# Mutational analysis of an antibody Fv against a bacterial DUF2007 domain-containing protein

Target sequence: MKKVAVVENRFEADLVRDALEREGISCVIRSYEDTAYDGIYVLQKGWGAILVSEEDEARAEEILQELRRSWRRDR

Starting Fv: VH: QVQLQQSGGGLVQPGGSMKIFCAASGFDFSRAAADWVRQSPEKGLEWVAEILTPLLRGETYYAESVKGRFTITRDDSKSRMSLQMNSLRAEDTGIYYCSGYRENNDYWGQGTTVTVSS VL: DIQLTQTPLSLPVSLGDQASISCRSSQSLLDQDGFNNLHWYLQKPGQSPKLLIYKASNRASGVPDRFSGSGSGTDFTLKISSVEAEDLGVYFCSQDYQPPTFGGGTKLEIK

Here is the predicted structure of the unmutated complex.
Amino acid sequence: MKKVAVVENRFEADLVRDALEREGISCVIRSYEDTAYDGIYVLQKGWGAILVSEEDEARAEEILQELRRSWRRDR
Amino acid sequence: QVQLQQSGGGLVQPGGSMKIFCAASGFDFSRAAADWVRQSPEKGLEWVAEILTPLLRGETYYAESVKGRFTITRDDSKSRMSLQMNSLRAEDTGIYYCSGYRENNDYWGQGTTVTVSS
Amino acid sequence: DIQLTQTPLSLPVSLGDQASISCRSSQSLLDQDGFNNLHWYLQKPGQSPKLLIYKASNRASGVPDRFSGSGSGTDFTLKISSVEAEDLGVYFCSQDYQPPTFGGGTKLEIK
């Protein structure tokens, strides 16, 4: 499993998952929100991560790049 | 072999309109976001417009200098995109390149010259 | 808008020299995923730009390993370890963290 994104909250995580699933890419969301080092982990690693298979990594990164550009242009 | 082939361009008077085209081959254009970038001696390379993939609903973004005057569109069934340019100004003169991003590489068309002059 | 400043504007070299080109951004280009959204292009005379380096340090497909990119945040460098004749032209940095902008270019030319 390869990390392809750091997400700031569940809303971002769900948007990323939705886009990946529409392209047929399975992903895992790993939230650091309620681990043993909750606040420390979030400050150092972000709220959570999106993981995909090695096979899907390149395509997932392309989709994420496009999503991030779209979000930044909305500002 | 990936190729972006451009067509259109030429001379137009200020206030006029022109449409330029970009045709893709050798890759799945529907999975590539696409851009127009122009080049002039005065301003160098200047991004003009972007159109996202159908996955992101083909959303479009424009440089402030062209907003409201230019329209980017794509027709993925024909692997083609176009730029409609209205209310042209002398400042729009330049070489226009289409570009597409796919698999960690950019692909650029050969460029087409648009000249806005009386 | 994010401004990109390239130095030098012109870089005369002899073949086989190392070349180094700087790009400085008015704002950090490092995103939340840990990527620097800074890219390098080469435009040879009479041609369109061609991507060399993406995300600050990754070579695009088909780019020789004598090209390398480094830097993070606001300061970035492109290096050519041993300049060949096919490397001559104008080098541009670009960013796509915000609406895209380009540096003014650096012309690599023979002394």

The site lay mainly on the target's C-terminal helix, where Glu62 and Glu66 preceded the basic Arg68, Arg69, Arg72 and Arg73. The starting Fv also reached a neighbouring helix at target Arg22 and Glu23, and residues near the target's N-terminus. Numbering is sequential along each chain.

All structures and binding effects described here were computed, and none was measured. Each step was compared with the baseline, the best design up to that point.

## 1. Heavy-chain E59D with light-chain D31G and D96L

Introducing these three mutations was predicted to lower binding. Heavy-chain Glu59 and light-chain Asp31 had only grazed the target, while light-chain Asp96 had rested against target Arg69. The variant could not be placed reliably. Removing two light-chain carboxylates near target arginines may have been costly, but the individual effects were unresolved.

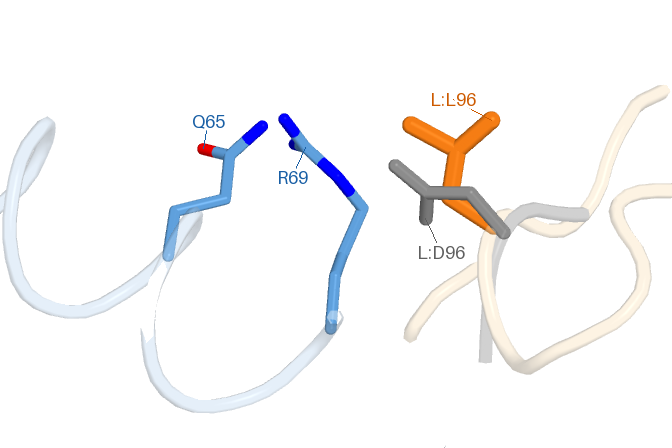
Light-chain D96L overlaid on the earlier pose near target Gln65 and Arg69, with the old side chain gray, the new one orange and target residues blue. Here and below, any dashes link polar atoms that lie close in one sampled model; the description keeps to bonds found in a majority of the models.

## 2. Heavy-chain Y101T

In the Y101T variant, predicted binding was about as strong as in the baseline, which was retained. Tyr101, in CDR-H3, had only brushed target Gln65, and threonine made no lasting contact. The aromatic ring apparently contributed little.

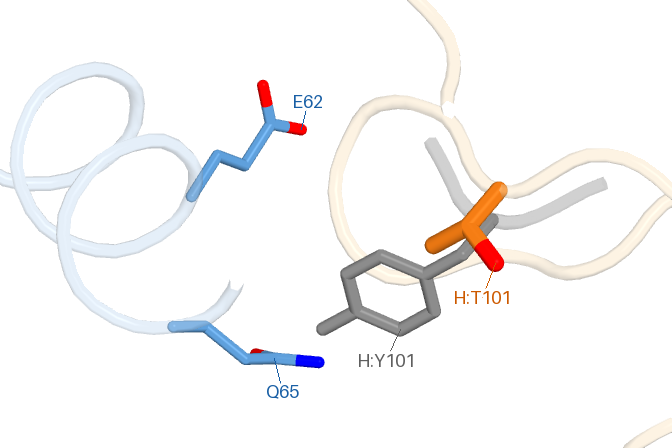
Heavy-chain Y101T with target Glu62 and Gln65.

## 3. Heavy-chain E103R with light-chain Y97F

Carrying E103R and Y97F, the binder was impaired in predicted binding. Heavy-chain Glu103 had formed a backbone hydrogen bond with target Glu62, and light-chain Tyr97 another with Arg72, against which it also packed. Neither mutation necessarily removes such bonds, and without a dependable model of the variant the loss went unexplained.

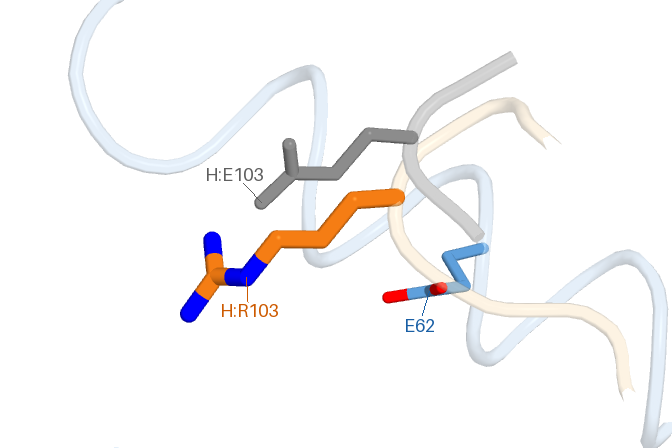
Heavy-chain E103R with target Glu62.

## 4. Heavy-chain T53P

Introducing T53P was predicted to lower binding sharply. Thr53, in CDR-H2, had packed against target Glu66 and hydrogen-bonded to it through both backbone and side chain. No credible pose emerged for the variant. Proline lacks an amide hydrogen and a hydroxyl, so it probably could not hold this carboxylate.

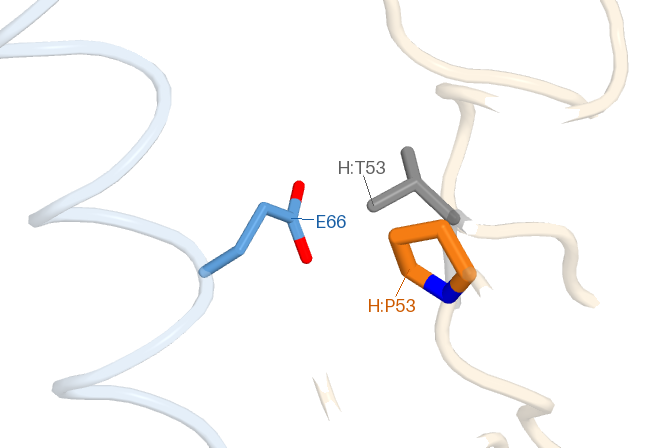
Heavy-chain T53P with target Glu66.

## 5. Heavy-chain L55V and L56V with light-chain D33T

In this triple variant, predicted binding was much weaker than in the baseline, and the pose was uncertain. Heavy-chain Leu55 had lain against target Arg22, Glu23 and Ile63, and Leu56 against Glu66 and Leu67. Light-chain Asp33 had formed a salt bridge with target Arg68. The shorter valines may have underfilled the surface between the helices, although the loss of charge could also have mattered.

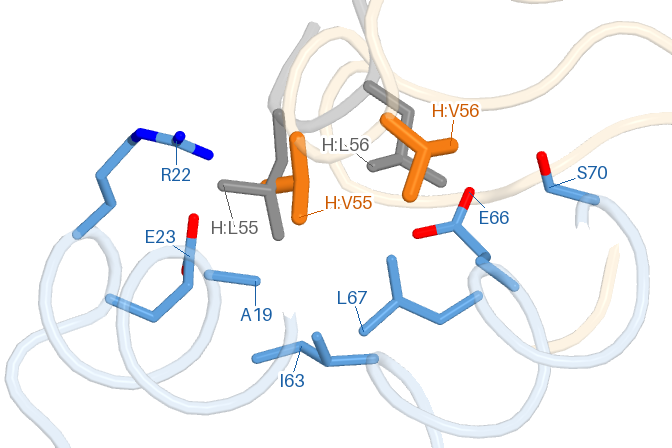
Heavy-chain L55V and L56V with target Ala19, Arg22, Glu23, Ile63, Glu66, Leu67 and Ser70.

## 6. Heavy-chain R31D and L55W with light-chain Q32W

Carrying these mutations, the binder was severely impaired in predicted binding and had no well-defined pose. Heavy-chain Arg31 had sat near the like-charged target Arg59, so aspartate might have helped. However, tryptophans replaced both the packed heavy-chain Leu55 and light-chain Gln32, which had hydrogen-bonded to target Val6, Glu12 and Arg68. Their bulk may have outweighed any electrostatic gain.

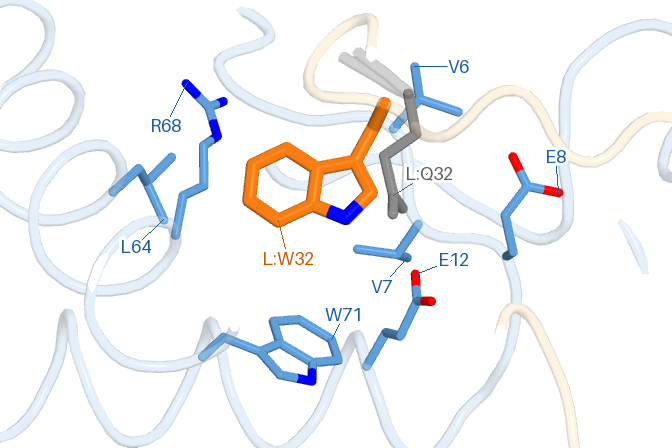
Light-chain Q32W with target Val6, Val7, Glu8, Glu12, Leu64, Arg68 and Trp71.

## 7. Heavy-chain Y101E

Introducing Y101E was predicted to raise binding, and the variant became the baseline. Where tyrosine had skimmed target Gln65, glutamate formed a salt bridge with Arg69, although heavy-chain Tyr61 lost its hydrogen bond to target Ser70. Since threonine had made no difference here, the gain probably came from the added charge rather than removal of the ring.

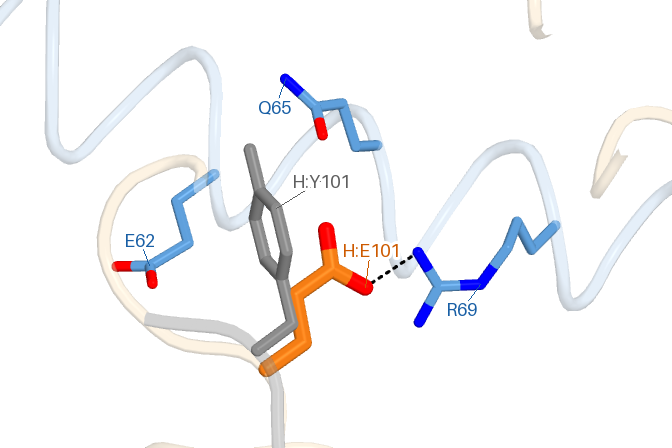
Heavy-chain Y101E with target Glu62, Gln65 and Arg69.

## 8. Heavy-chain L55P with light-chain Y97Q

In the L55P and Y97Q variant, predicted binding was far weaker than in the baseline. Light-chain Gln97 preserved the tyrosine's contacts with target Arg72. Heavy-chain Pro55, by contrast, touched only target Glu23, giving up the packing on Arg22 and Ile63 and the backbone hydrogen bond to Arg22. This made proline the likelier cause, and a new salt bridge between heavy-chain Arg57 and target Asp18 did not compensate.

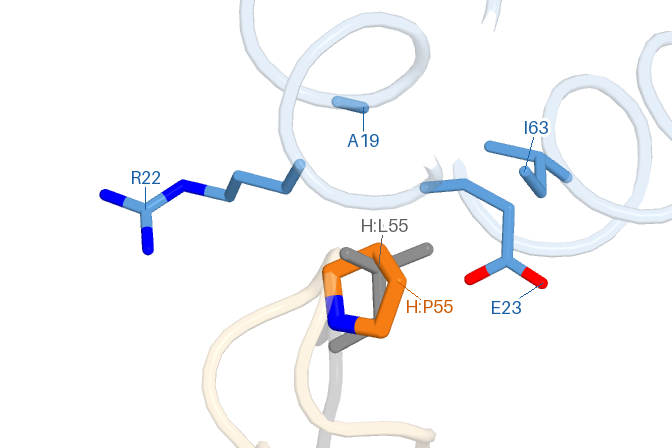
Heavy-chain L55P with target Ala19, Arg22, Glu23 and Ile63.

## 9. Heavy-chain L52F with light-chain Q32N and N37Y

Carrying these three mutations, the binder was improved in predicted binding, and all were kept. Heavy-chain Leu52 had packed on target Glu66, whereas phenylalanine also covered Arg69, Ser70 and Arg73. Light-chain Tyr37 lay against target Arg72, which asparagine had scarcely reached, and heavy-chain Asp35 gained a salt bridge with Arg69. Light-chain Asn32 gave up the glutamine's hydrogen bonds to target Val6 and Arg68. Aromatic rings pack well against arginine, which may explain the net gain, although no mutation was tested alone.

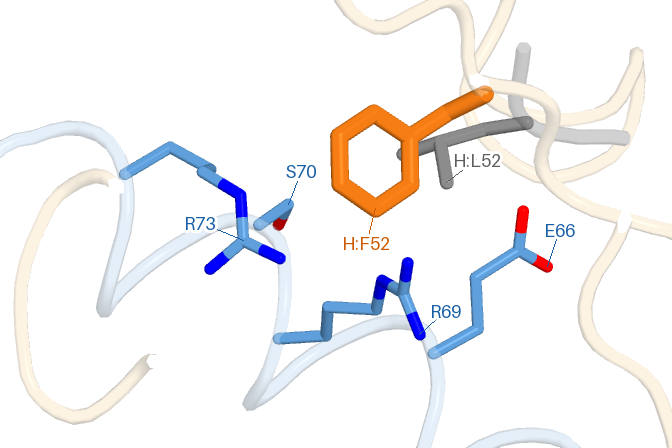
Heavy-chain L52F with target Glu66, Arg69, Ser70 and Arg73.

## 10. Heavy-chain T53S and R102W

Introducing T53S and R102W was predicted to raise binding, and both entered the baseline. Heavy-chain Ser53 kept the threonine's hydrogen bonds to target Glu66 without its packing. Arg102 had by then only grazed target Glu62, and tryptophan found no stable partner. Elsewhere, heavy-chain Tyr61 gained a hydrogen bond to target Asp74. These contacts did not clearly account for the improvement.

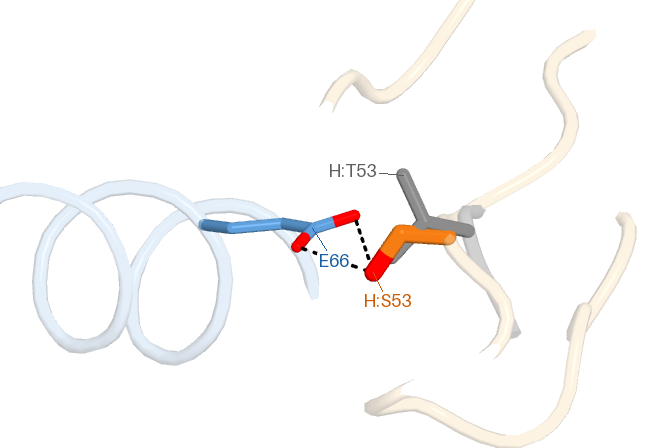
Heavy-chain T53S with target Glu66.

## 11. Heavy-chain A33V and E103R

In the A33V and E103R variant, predicted binding roughly matched the baseline, so neither mutation was kept. In CDR-H1, valine extended the alanine's packing from target Glu66 to Arg69, while neither residue at position 103 held a consistent contact. Heavy-chain Tyr61 lost touch with target Asp74, possibly offsetting the extra packing.

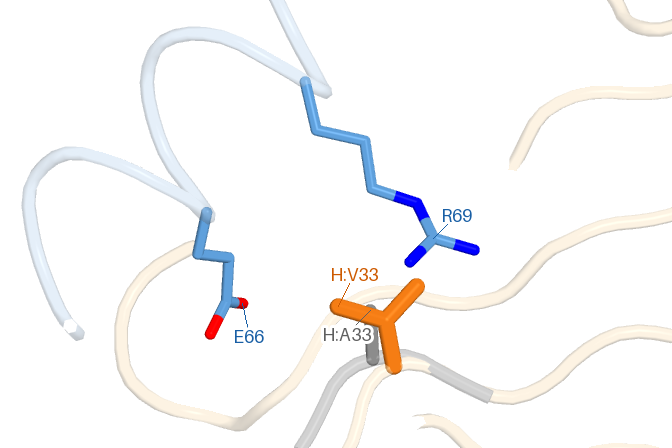
Heavy-chain A33V with target Glu66 and Arg69.

## 12. Heavy-chain E103R

Carrying E103R alone, the binder was essentially unchanged in predicted binding, and the baseline stood. Neither glutamate nor arginine engaged the target persistently, which probably explains why this CDR-H3 position tolerated charge reversal. The result suggested that A33V had also been near neutral, but could not settle step 3, which used an earlier baseline.

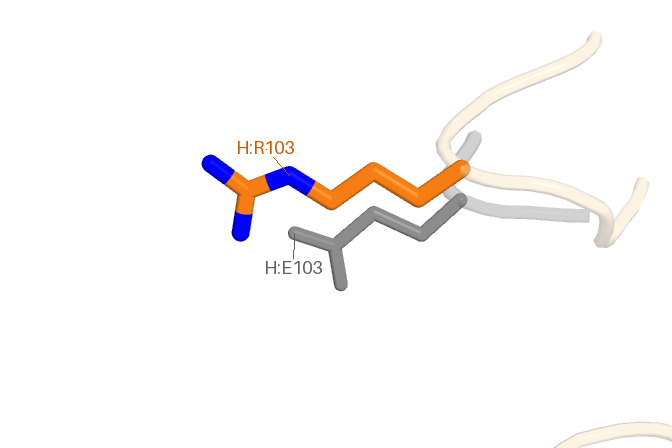
Heavy-chain E103R, with no target residue near enough to be drawn.

## 13. Heavy-chain A33N and L55I with light-chain Y37F

Introducing these mutations was predicted to lower binding greatly. Heavy-chain Asn33 hydrogen-bonded to target Glu66 where alanine had packed, but Ile55 retained only Ala19 and Glu23, losing the leucine's contacts with Arg22 and Ile63. Light-chain Phe37 lay against target Gln65 and Arg69 instead of Arg72, and the salt bridge between heavy-chain Asp35 and Arg69 disappeared. Isoleucine's branching may have fitted poorly, though any of these changes could have contributed.

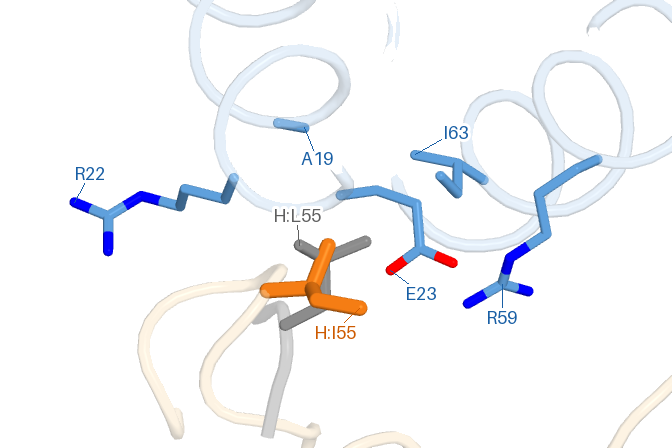
Heavy-chain L55I with target Ala19, Arg22, Glu23, Arg59 and Ile63.

## 14. Heavy-chain S53A with light-chain Y37D

In the S53A and Y37D variant, predicted binding was much weaker than in the baseline. Heavy-chain Ala53 lost the serine's hydrogen bonds to target Glu66. Light-chain Asp37 merely brushed target Arg72 and Arg75, so a complementary charge did not replace the ring's packing. Light-chain Asp96 also lost its salt bridge with target Arg73. Together with T53P, this suggested a need for a hydroxyl at heavy-chain position 53, although S53A was not isolated.

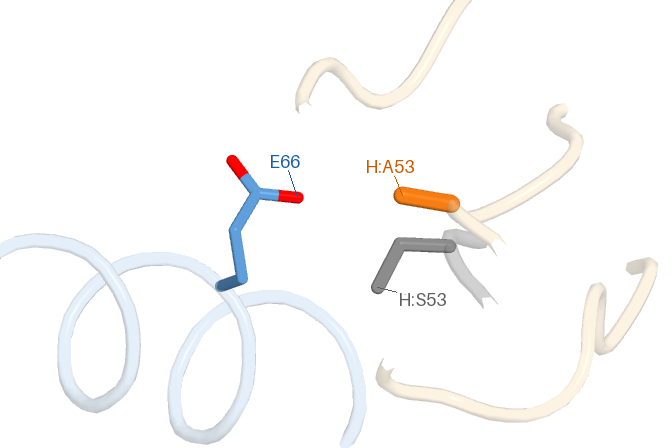
Heavy-chain S53A with target Glu66.

## 15. Heavy-chain R31P, E50L and L56F

Carrying these mutations, the binder was heavily impaired in predicted binding and could not be positioned with confidence. Heavy-chain Arg31 had packed on target Arg59, Glu50 had formed salt bridges with Arg69 and Arg73, and Leu56 had rested on Glu66 and Leu67. Leucine at position 50 could not neutralise the arginines, and phenylalanine at 56 may have been too large.

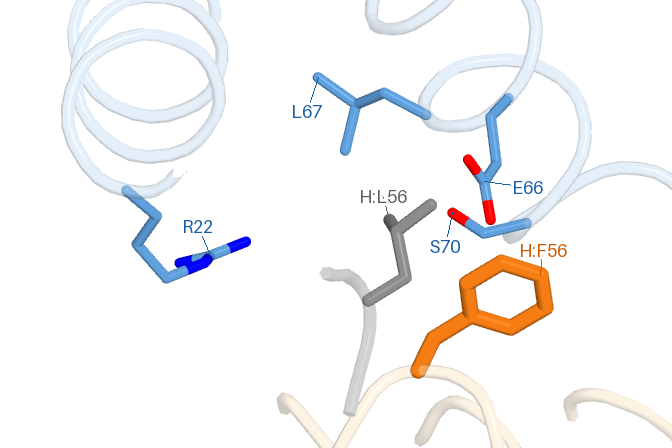
Heavy-chain L56F with target Arg22, Glu66, Leu67 and Ser70.

## 16. Heavy-chain E103R with light-chain Y97H

Introducing E103R and Y97H was predicted to leave binding intact, and neither was adopted. Heavy-chain Arg103 formed a salt bridge with target Glu62, where glutamate had lacked a partner. Light-chain His97 kept the tyrosine's backbone hydrogen bond, by then to target Arg75, and traded packing for a further hydrogen bond. The new polar contacts brought no net benefit, perhaps because they competed with water.

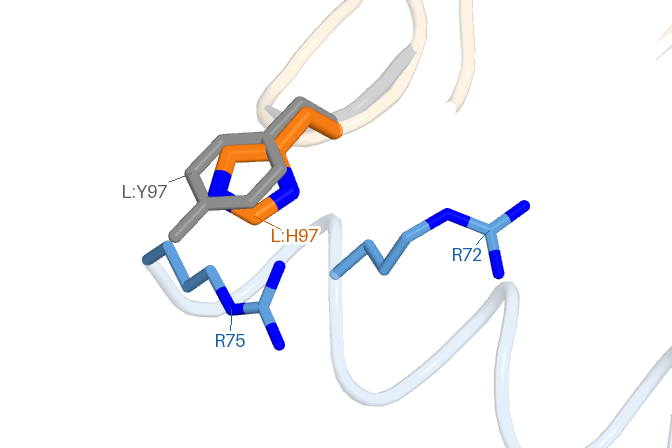
Light-chain Y97H with target Arg72 and Arg75.

## 17. Heavy-chain R31P

In the R31P variant, predicted binding was weaker than in the baseline. Arginine had packed on target Arg59 despite their like charges, whereas proline only grazed Arg59 and Glu66. Light-chain Asp96 also lost its salt bridge with target Arg73, suggesting a wider shift. The decline was smaller than in step 15, implying that E50L, L56F or both had added to that loss.

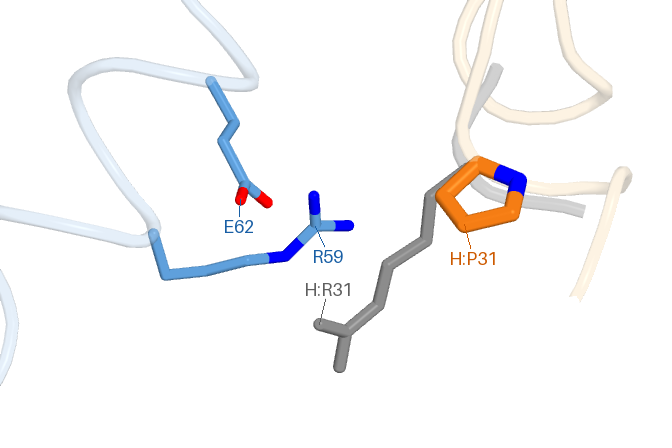
Heavy-chain R31P with target Arg59 and Glu62.

## Final design and requirements of the site

The best design came from step 10 and carried heavy-chain L52F, T53S, Y101E and R102W with light-chain Q32N and N37Y. Its predicted binding was far better than that of the starting Fv, and its modelled interface was moderately confident.

Final Fv: VH: QVQLQQSGGGLVQPGGSMKIFCAASGFDFSRAAADWVRQSPEKGLEWVAEIFSPLLRGETYYAESVKGRFTITRDDSKSRMSLQMNSLRAEDTGIYYCSGEWENNDYWGQGTTVTVSS VL: DIQLTQTPLSLPVSLGDQASISCRSSQSLLDNDGFNYLHWYLQKPGQSPKLLIYKASNRASGVPDRFSGSGSGTDFTLKISSVEAEDLGVYFCSQDYQPPTFGGGTKLEIK

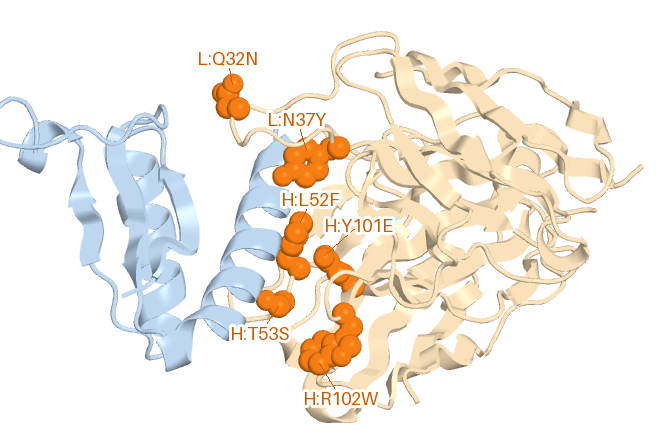
The final complex, with the target pale blue, the binder pale orange and side chains differing from the start as orange spheres.

The predictions favored carboxylates facing the target's arginines: heavy-chain Asp35, Glu50 and Glu101 at Arg69, Glu50 also at Arg73, light-chain Asp96 at Arg72 and Arg73, and light-chain Asp31 at Arg75. Of these, only Glu101 was tested in isolation. The favored design also laid aromatic rings along this helix, through heavy-chain Phe52 and light-chain Tyr37.

Target Glu66 appeared to need a small hydroxyl side chain and a free backbone amide at heavy-chain position 53. The surface around target Ile63 and Leu67 seemed best served by heavy-chain Leu55 and Leu56, since every variant altering either fared far worse, albeit always with other mutations present. Heavy-chain position 103 was permissive in the final background.

The predictions argued against proline at heavy-chain positions 31 and 53 and, less directly, against reshaping the two leucines, replacing light-chain Tyr37 or removing the acids that faced the target's arginines.